Designing a nanobody against a 14-3-3 domain-containing protein

The target is a 14-3-3 domain-containing protein from Protostomia, possibly just one domain of it: MSSSMSGWLTSSNISGREDLVHIAKLAEQAERYDDMATAMKAVTEKGQELGNEERNLLSVAYKNVVGARRSSWRVISSIESKTEGSERKQSMAKEYRQKIESELQRICKEVLTFSTSI

The binder starts as this nanobody (VHH): EVQLVESGGGLVQPGGSLRLSCAASGFTFSKYTMSWVRQAPGKGLEWVATILNPGIYTDYVDSVKGRFTISRDNAKKSLYLQMNSLRAEDTAVYYCAKGKTLIPGGDYDYRGQGTLVTVSS

Here is the predicted structure of the unmutated complex.
């Protein structure tokens, strides 16, 4: 999630809460869930309690972002376990799996730290 | 000294409901992924559900989707599993589990003693 989405929001002069929610909805329609998550994370950083719609958008975004990395993790783990006769190919699969794991851990840490209403 | 203490299991007829609870202590509960896992007689452990943040991220094994709801109360350091429309195949010892990492569905470093759920007619 170290993308240029935050840079694009800044250069496009998109910083208001309502505008960020609108961009998140467009990102959802376009199936760009990393962008959707970046926009909704920016909403949480405004410091105000999330409304029901905003909470749902945040949930949809992060479920998809986490789900995609878990799916990628499963694919690479399967390839790693089935790679025989090539130490280099297995080592490359392991390193890539670990890269996906680090990314997933960072994303999950974000999810754990979001403030939600009781 | 991490402790996880499950409760709320029992005997119930098919179609019935139960609510499991887990009291946690010895770690900062709100900072960890929490899961329910179960072990049917003679079987290995099966992951059931995981929660990161209430209302933001929950996930379930396909066989329980729409019937089970995982929740947590970080102020009370408690994890819950609401089980509705119970079936015979849900019979198992249910364990509250603390994730070893933040990744949902990963390894667990602690679990409780378990609470037995028996679904029988």
């Amino acid at each position: 999630m170290s993308s240029s989405m935050s840079g694009w929001l800044t250069s496009s002069n998109i910083s208001g809460r309502e505008d960020l929610v609108h961009i998140a909805k467009l990102a959802e329609q376009a199936e760009r869930y990393d962008d959707m998550a970046t926009a909704m994370k920016a909403v949480t950083e405004k410091g105000q309690e999330l409304g029901n719609e905003e909470r749902n958008l945040l949930s949809v975004a992060y479920k998809n972002v986490v789900g995609a990395r878990r799916s990628s993790w499963r694919v690479i783990s399967s390839i790693e376990s089935k790679t025989e006769g090539s130490e280099r190919k297995q080592s490359m699969a392991k390193e890539y799996r670990q890269k996906i794991e680090s990314e997933l851990q960072r994303i999950c840490k974000e999810v754990l730290t979001f403030s939600t209403s009781i | 000294e991490v402790q996880l203490v499950e409760s709320g299991g029992g005997l119930v007829q098919p179609g019935g409901s139960l609510r499991l609870s887990c009291a946690a202590s010895g770690f900062t509960f709100s900072k960890y992924t929490m899961s329910w896992v179960r072990q049917a007689p003679g079987k290995g452990l099966e992951w059931v559900a995981t929660i990161l943040n209430p209302g933001i991220y929950t996930d379930y094994v396909d066989s329980v989707k729409g019937r089970f709801t995982i929740s947590r109360d970080n102020a009370k350091k408690s994890l819950y599993l609401q089980m509705n429309s119970l079936r015979a195949e849900d019979t198992a010892v249910y364990y509250c589990a603390k994730g070893k990492t933040l990744i949902p569905g990963g390894d667990y470093d602690y679990r409780g003693q378990g609470t037995l759920v028996t679904v029988s007619s």

The site is mostly helical. The binder's CDR2 loop meets hydrophobic target residues such as Leu58, Val66 and Val111, as well as the charged Arg70, while CDR3 lies along the target helix bearing Leu104 and Cys108. Numbering is sequential along each chain and follows no antibody scheme.

All structures and outcomes here come from computation, not experiment. Every mutation is made in the binder, on the best design so far, called the template.

1. Does Asn53 to Gly favour predicted binding or disfavour it? This CDR2 asparagine rests on target Val111 and hydrogen-bonds to Thr116 and the backbone of Val111 and Phe114. The mutation strongly disfavours it, and the template stays. The binder cannot be placed reliably, perhaps because this position needs a side chain to fill it.

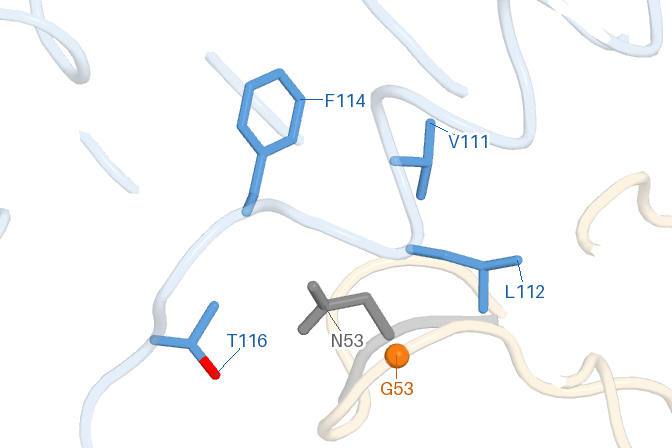
Asn53 (gray) to Gly (orange), overlaid on the template's pose, with target Val111, Phe114 and Thr116 in blue. The close-ups each come from a single predicted structure, whose polar contacts are dashed; some don't hold up in repeat predictions, and the text doesn't count them.

2. Does Gly55 to Gln, at a CDR2 position that only grazes target Arg55 and Ser59, give the target a stronger predicted partner? No, a roughly equivalent one, and it is not kept. Glutamine reaches target Arg55 and Ile118, hydrogen-bonding to the latter's backbone, but ordering a flexible side chain may offset the gain.

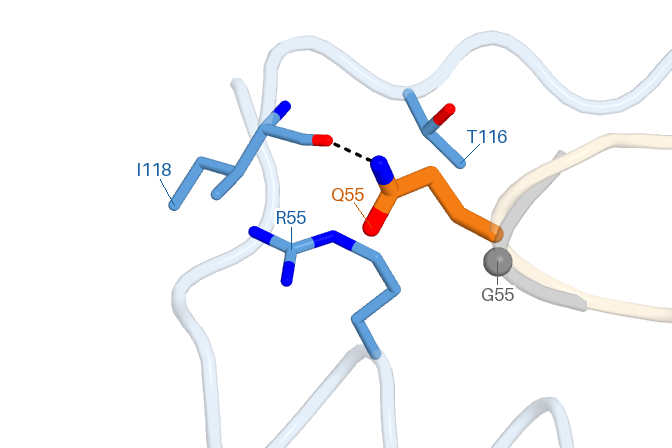
Gly55 to Gln, with target Arg55, Thr116 and Ile118.

3. Can Leu52 to Asp with Ile56 to Pro out-bind the template in the model? In CDR2, Leu52 lies against target Cys108, Val111 and Leu112, while Ile56 touches target Leu58, Val111 and Thr116 and hydrogen-bonds through its backbone to Ser59. No, the design falls far short, with no dependable placement. Burying a charge or constraining the backbone with proline could each be responsible.

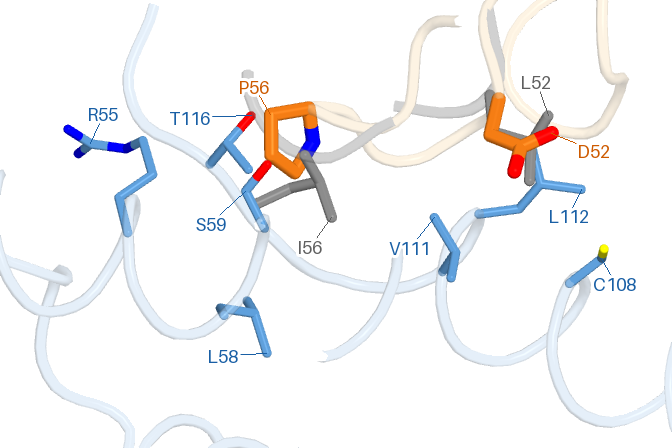
Leu52 to Asp and Ile56 to Pro, overlaid on the template's pose, with target Leu58, Ser59, Cys108 and Val111.

4. Does Gly106 to Val, at a CDR3 position with no lasting target contact, favour predicted binding or disfavour it? It favours it, and this becomes the template. Valine and binder Ile103 now meet target Trp73, and binder Leu102 gains target Val66 and a backbone hydrogen bond to Arg70. Covering the tryptophan ring plausibly outweighs the contacts lost elsewhere, such as binder Ile56 with target Val111.

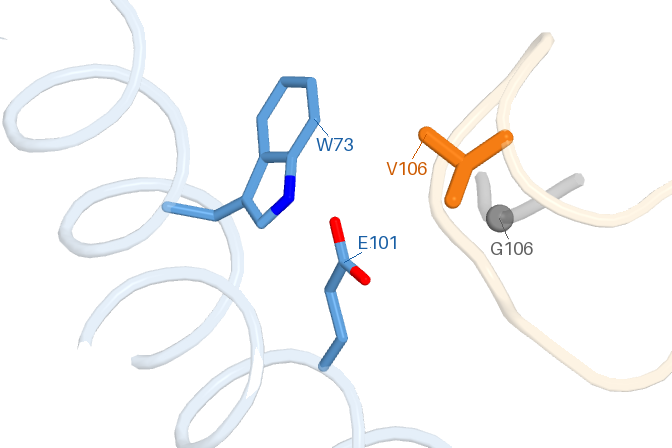
Gly106 to Val, with the earlier binder overlaid on the new pose beside target Trp73 and Glu101.

5. Does Ile56 to Asp make a stronger predicted partner, given that the isoleucine touches target Leu58 and its backbone hydrogen-bonds to Ser59? No, a far weaker one. No trustworthy complex emerges, probably because a carboxylate is costly to bury beside a leucine.

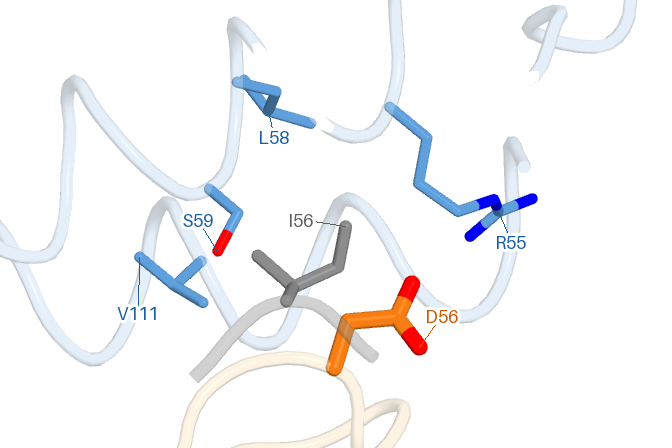
Ile56 to Asp, overlaid on the template's pose, with target Arg55, Leu58, Ser59 and Val111.

6. Can Tyr108 to Phe, changing a CDR3 residue without persistent target contact, beat the template's computed binding? No, it ties and is set aside. Phenylalanine makes no lasting contact either, so the hydroxyl seems unimportant.

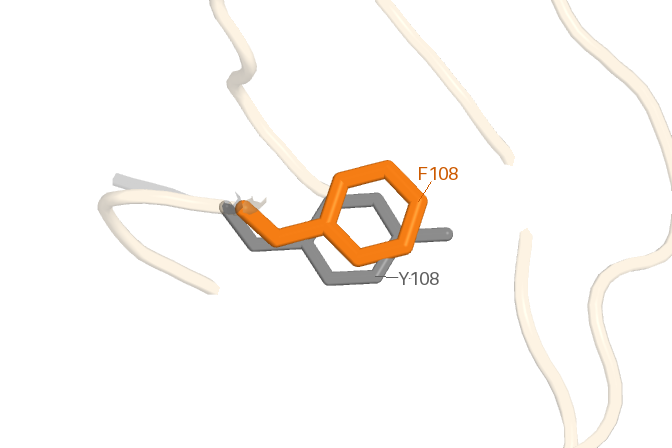
Tyr108 to Phe, with no target residue near enough to draw.

7. Do Tyr32 to Leu and Asp59 to Arg favour predicted binding or disfavour it? Tyr32 in CDR1 brushes target Leu112, and Asp59 in CDR2 forms a salt bridge with target Arg70. Together they strongly disfavour it, leaving the binder's position uncertain. Repulsion between the arginines is a plausible cause, though neither mutation is tested alone.

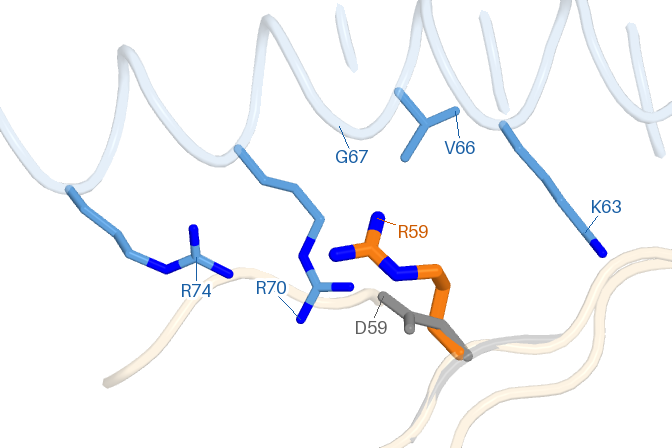
Asp59 to Arg, overlaid on the template's pose, with target Lys63, Arg70 and Arg74.

8. Do Tyr57 to Phe and Thr101 to Ile give the target a stronger predicted partner? Tyr57 in CDR2 leans on target Lys63 and Val66, while Thr101 in CDR3 skims target Leu104 and Cys108. No, an equivalent one, so the template stands. Phenylalanine keeps the ring's contacts and adds target Tyr62, while isoleucine only grazes Leu104. The ring may matter more than its hydroxyl.

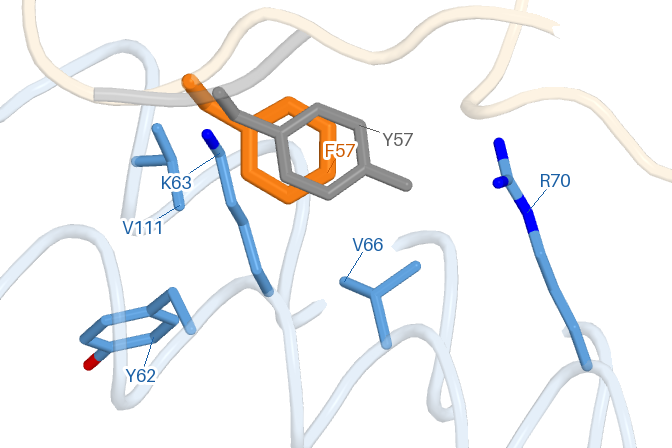
Tyr57 to Phe, with target Tyr62, Lys63, Val66 and Arg70.

9. Can Tyr57 to Val with Asp107 to Leu out-bind the template in the model? Tyr57 covers target Lys63 and Val66, and Asp107 in CDR3 has no regular partner. No, it falls far short. Valine touches target Tyr62 instead, and leucine finds no steady contact. Losing the broad ring is a likely cause, although an indirect effect on CDR3 is possible.

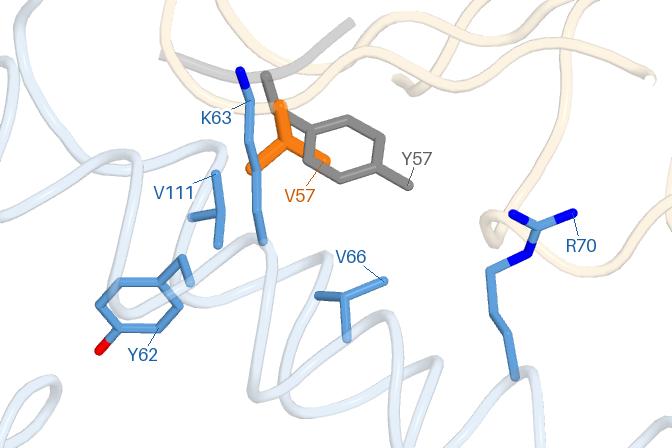
Tyr57 to Val, with target Tyr62, Lys63 and Val66.

10. Do Asn53 to Leu and Leu102 to Pro favour predicted binding or disfavour it? Asn53 touches target Val111 and hydrogen-bonds to its backbone; Leu102 in CDR3 touches target Val66 and Cys108, with a backbone hydrogen bond to Arg70. They favour it, and both enter the template. Leu53 settles against target Phe114, Ser115 and Ile118, while Pro102 keeps the hydrogen bond and rests on Arg70 and Cys108. Better hydrophobic coverage, a stiffer CDR3 or both could explain the gain.

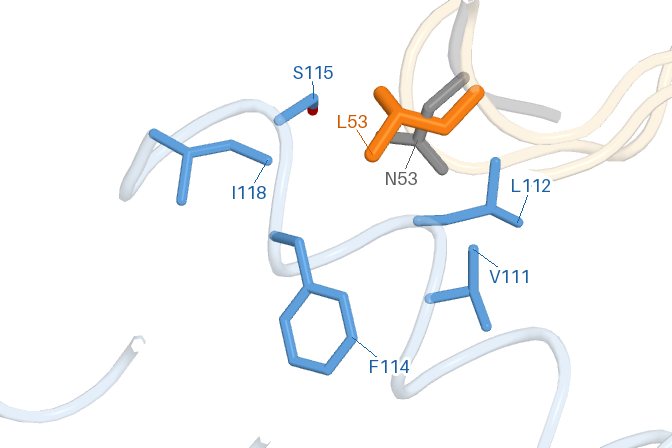
Asn53 to Leu, with target Val111, Phe114, Ser115 and Ile118.

11. Do Thr101 to Val and Pro102 to Arg make a stronger predicted partner? Thr101 now contacts target Leu104 and Gln105, and Pro102 engages target Arg70 and Cys108. No, a much weaker one, without a reliable bound arrangement. A bulky positive side chain beside target Arg70 may be to blame, but valine's share is unknown.

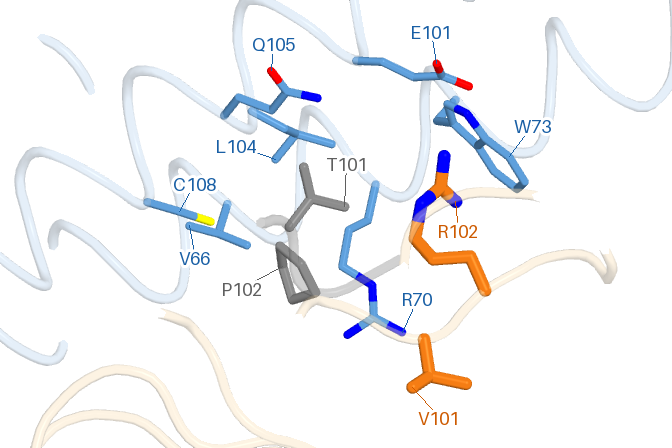
Thr101 to Val and Pro102 to Arg, overlaid on the template's pose, with target Arg70, Leu104, Gln105 and Cys108.

12. Can Ile56 to Leu beat the template's computed binding, where isoleucine touches target Arg55, Leu58 and Ser59? No, it falls short. Leucine retains the backbone hydrogen bond to target Ser59 and trades Arg55 for Phe114. The contacts do not clearly explain the loss; isoleucine's branching may simply fit better.

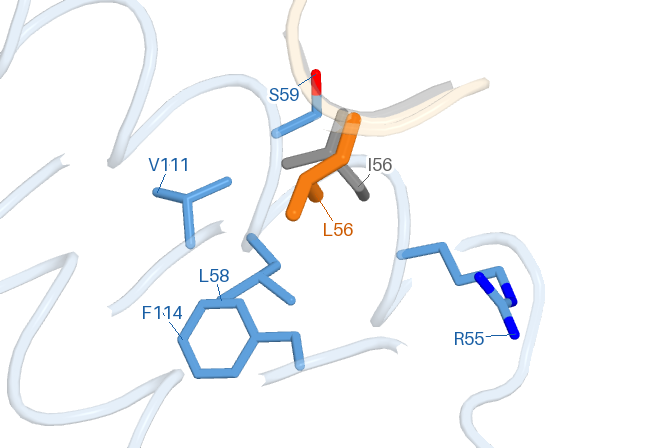
Ile56 to Leu, with target Arg55, Leu58, Ser59 and Phe114.

13. Do Thr33 to Val and Leu52 to Ile favour predicted binding or disfavour it? Thr33 in CDR1 just reaches target Cys108 and Leu112, while Leu52 sits on Cys108 and Val111. They favour it, and both are carried forward. Val33 presses against target Cys108, Ile52 adds target Leu112, and binder Leu53 gains target Val111. The pair seems to fit this nonpolar helix face more closely.

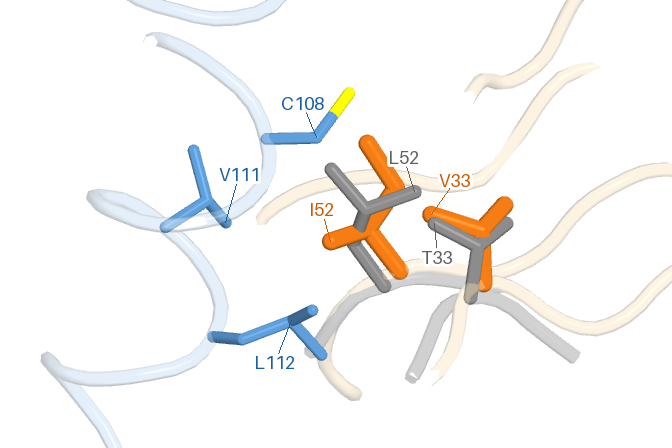
Thr33 to Val and Leu52 to Ile, with target Cys108, Val111 and Leu112.

14. Does Tyr57 to Gly make a stronger predicted partner, when the tyrosine lies over target Lys63 and Val66 and hydrogen-bonds to Arg70? No, a far weaker one. Glycine offers only a backbone hydrogen bond to Arg70, and binder Ile56 loses its contact with target Leu58 and its bond to Ser59. The ring probably both covers the target and positions CDR2.

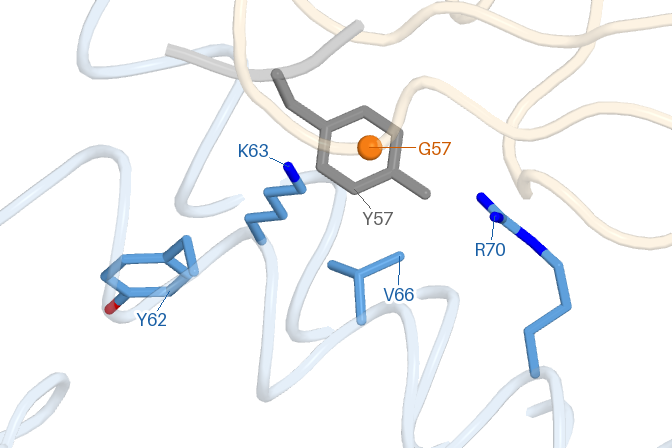
Tyr57 to Gly, with target Tyr62, Lys63, Val66 and Arg70.

15. Can Leu53 to Ala with Ile103 to Val out-bind the template in the model? Leu53 contacts target Val111, Phe114 and Ser115, and Ile103 in CDR3 contacts target Trp73 and Leu104. No, it falls short. Alanine merely brushes Val111 and Ser115, and valine keeps only Trp73, suggesting that too little nonpolar surface is buried.

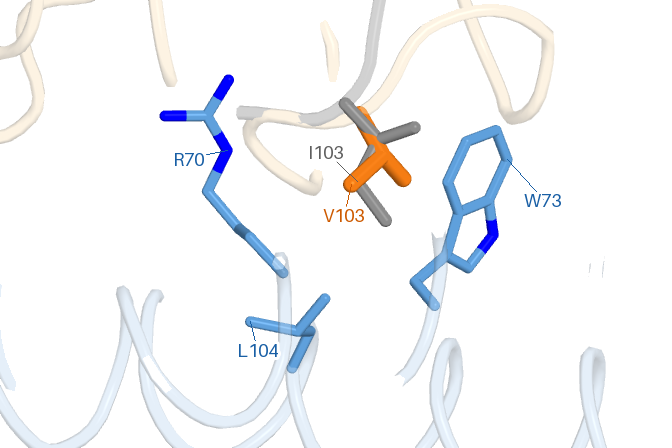
Ile103 to Val, with target Arg70, Trp73 and Leu104.

16. Does Asp59 to Ser, replacing the salt-bridge partner of target Arg70, favour predicted binding or disfavour it? Neither, it seems, and aspartate stays. The serine hydrogen-bonds to Arg70, so a neutral polar partner appears sufficient.

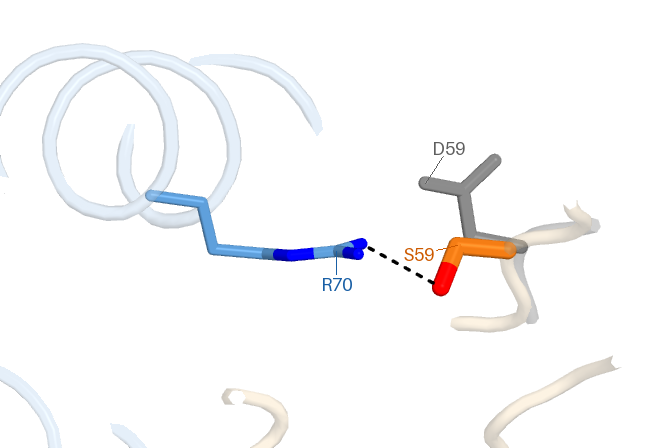
Asp59 to Ser, with target Arg70.

17. Does Ile103 to Val alone, shortening the side chain against target Trp73 and Leu104, make a stronger predicted partner? No, an equivalent one, and isoleucine stays. Valine keeps those contacts and adds target Arg70, while binder Pro104 replaces Val106 against target Trp73. This points to Leu53 to Ala as the likely cause of the loss in design 15.

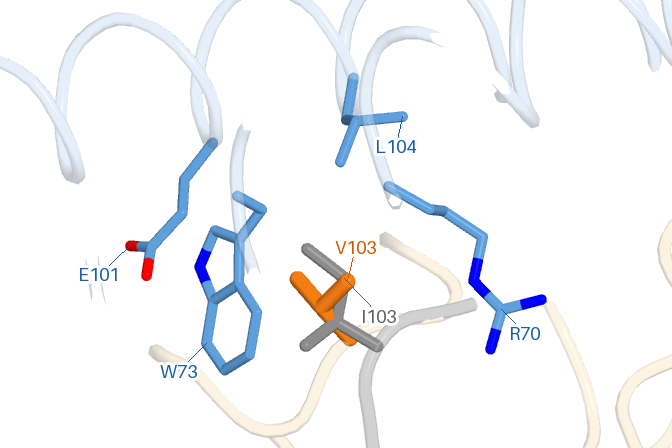
Ile103 to Val, with target Arg70, Trp73, Glu101 and Leu104.

18. Can Thr101 to Ser with Pro102 to Leu beat the template's computed binding? Thr101 touches target Leu104 and Gln105; Pro102 touches target Arg70, Leu104 and Cys108, with a backbone hydrogen bond to Arg70. No, it falls short. Serine makes only glancing contact, leucine keeps the bond and meets target Val66 and Cys108, and binder Tyr57 loses its hydrogen bond to Arg70. Uncovering target Leu104 may be the cost, and either mutation could contribute.

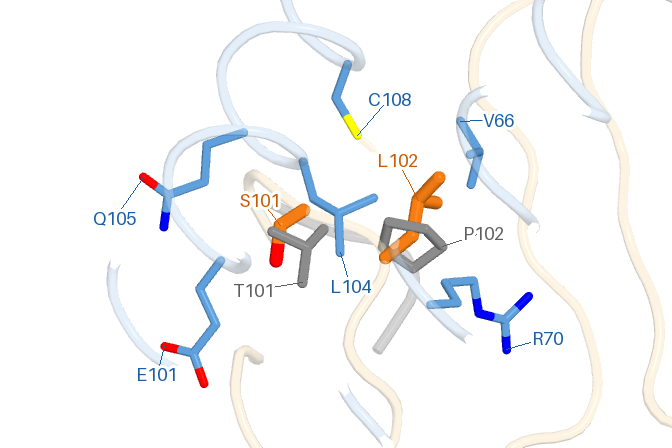
Thr101 to Ser and Pro102 to Leu, with target Val66, Arg70, Leu104, Gln105 and Cys108.

The best overall is design 13, which has a confidently modelled interface and is predicted to bind far better than the start. It carries Thr33 to Val, Leu52 to Ile, Asn53 to Leu, Leu102 to Pro and Gly106 to Val: EVQLVESGGGLVQPGGSLRLSCAASGFTFSKYVMSWVRQAPGKGLEWVATIILPGIYTDYVDSVKGRFTISRDNAKKSLYLQMNSLRAEDTAVYYCAKGKTPIPGVDYDYRGQGTLVTVSS

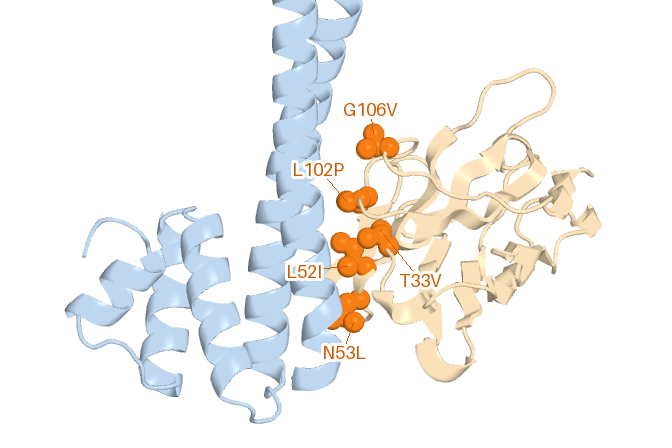
The final complex, with the target pale blue, the binder pale orange and side chains that differ from the start as orange spheres.

The predictions favour closely fitted hydrophobic side chains, mainly in CDR2 and CDR3. Binder Val33, Ile52 and Leu53 cover the target helix from Cys108 to Ser115. Position 56 prefers isoleucine beside target Leu58, even over leucine, and position 57 wants an aromatic ring over target Lys63 and Val66. In CDR3, Val106 and either isoleucine or valine at 103 suit target Trp73, while Thr101 with Pro102 covers target Leu104. Target Arg70 is well served by the backbone at binder position 102 and by aspartate or serine at 59.

The predictions argue against shrinking binder positions 53 or 57 and against aspartate at 56. On the evidence of paired mutations only, they also discourage aspartate at 52 and arginine at 59 or 102, where it would face target Arg70.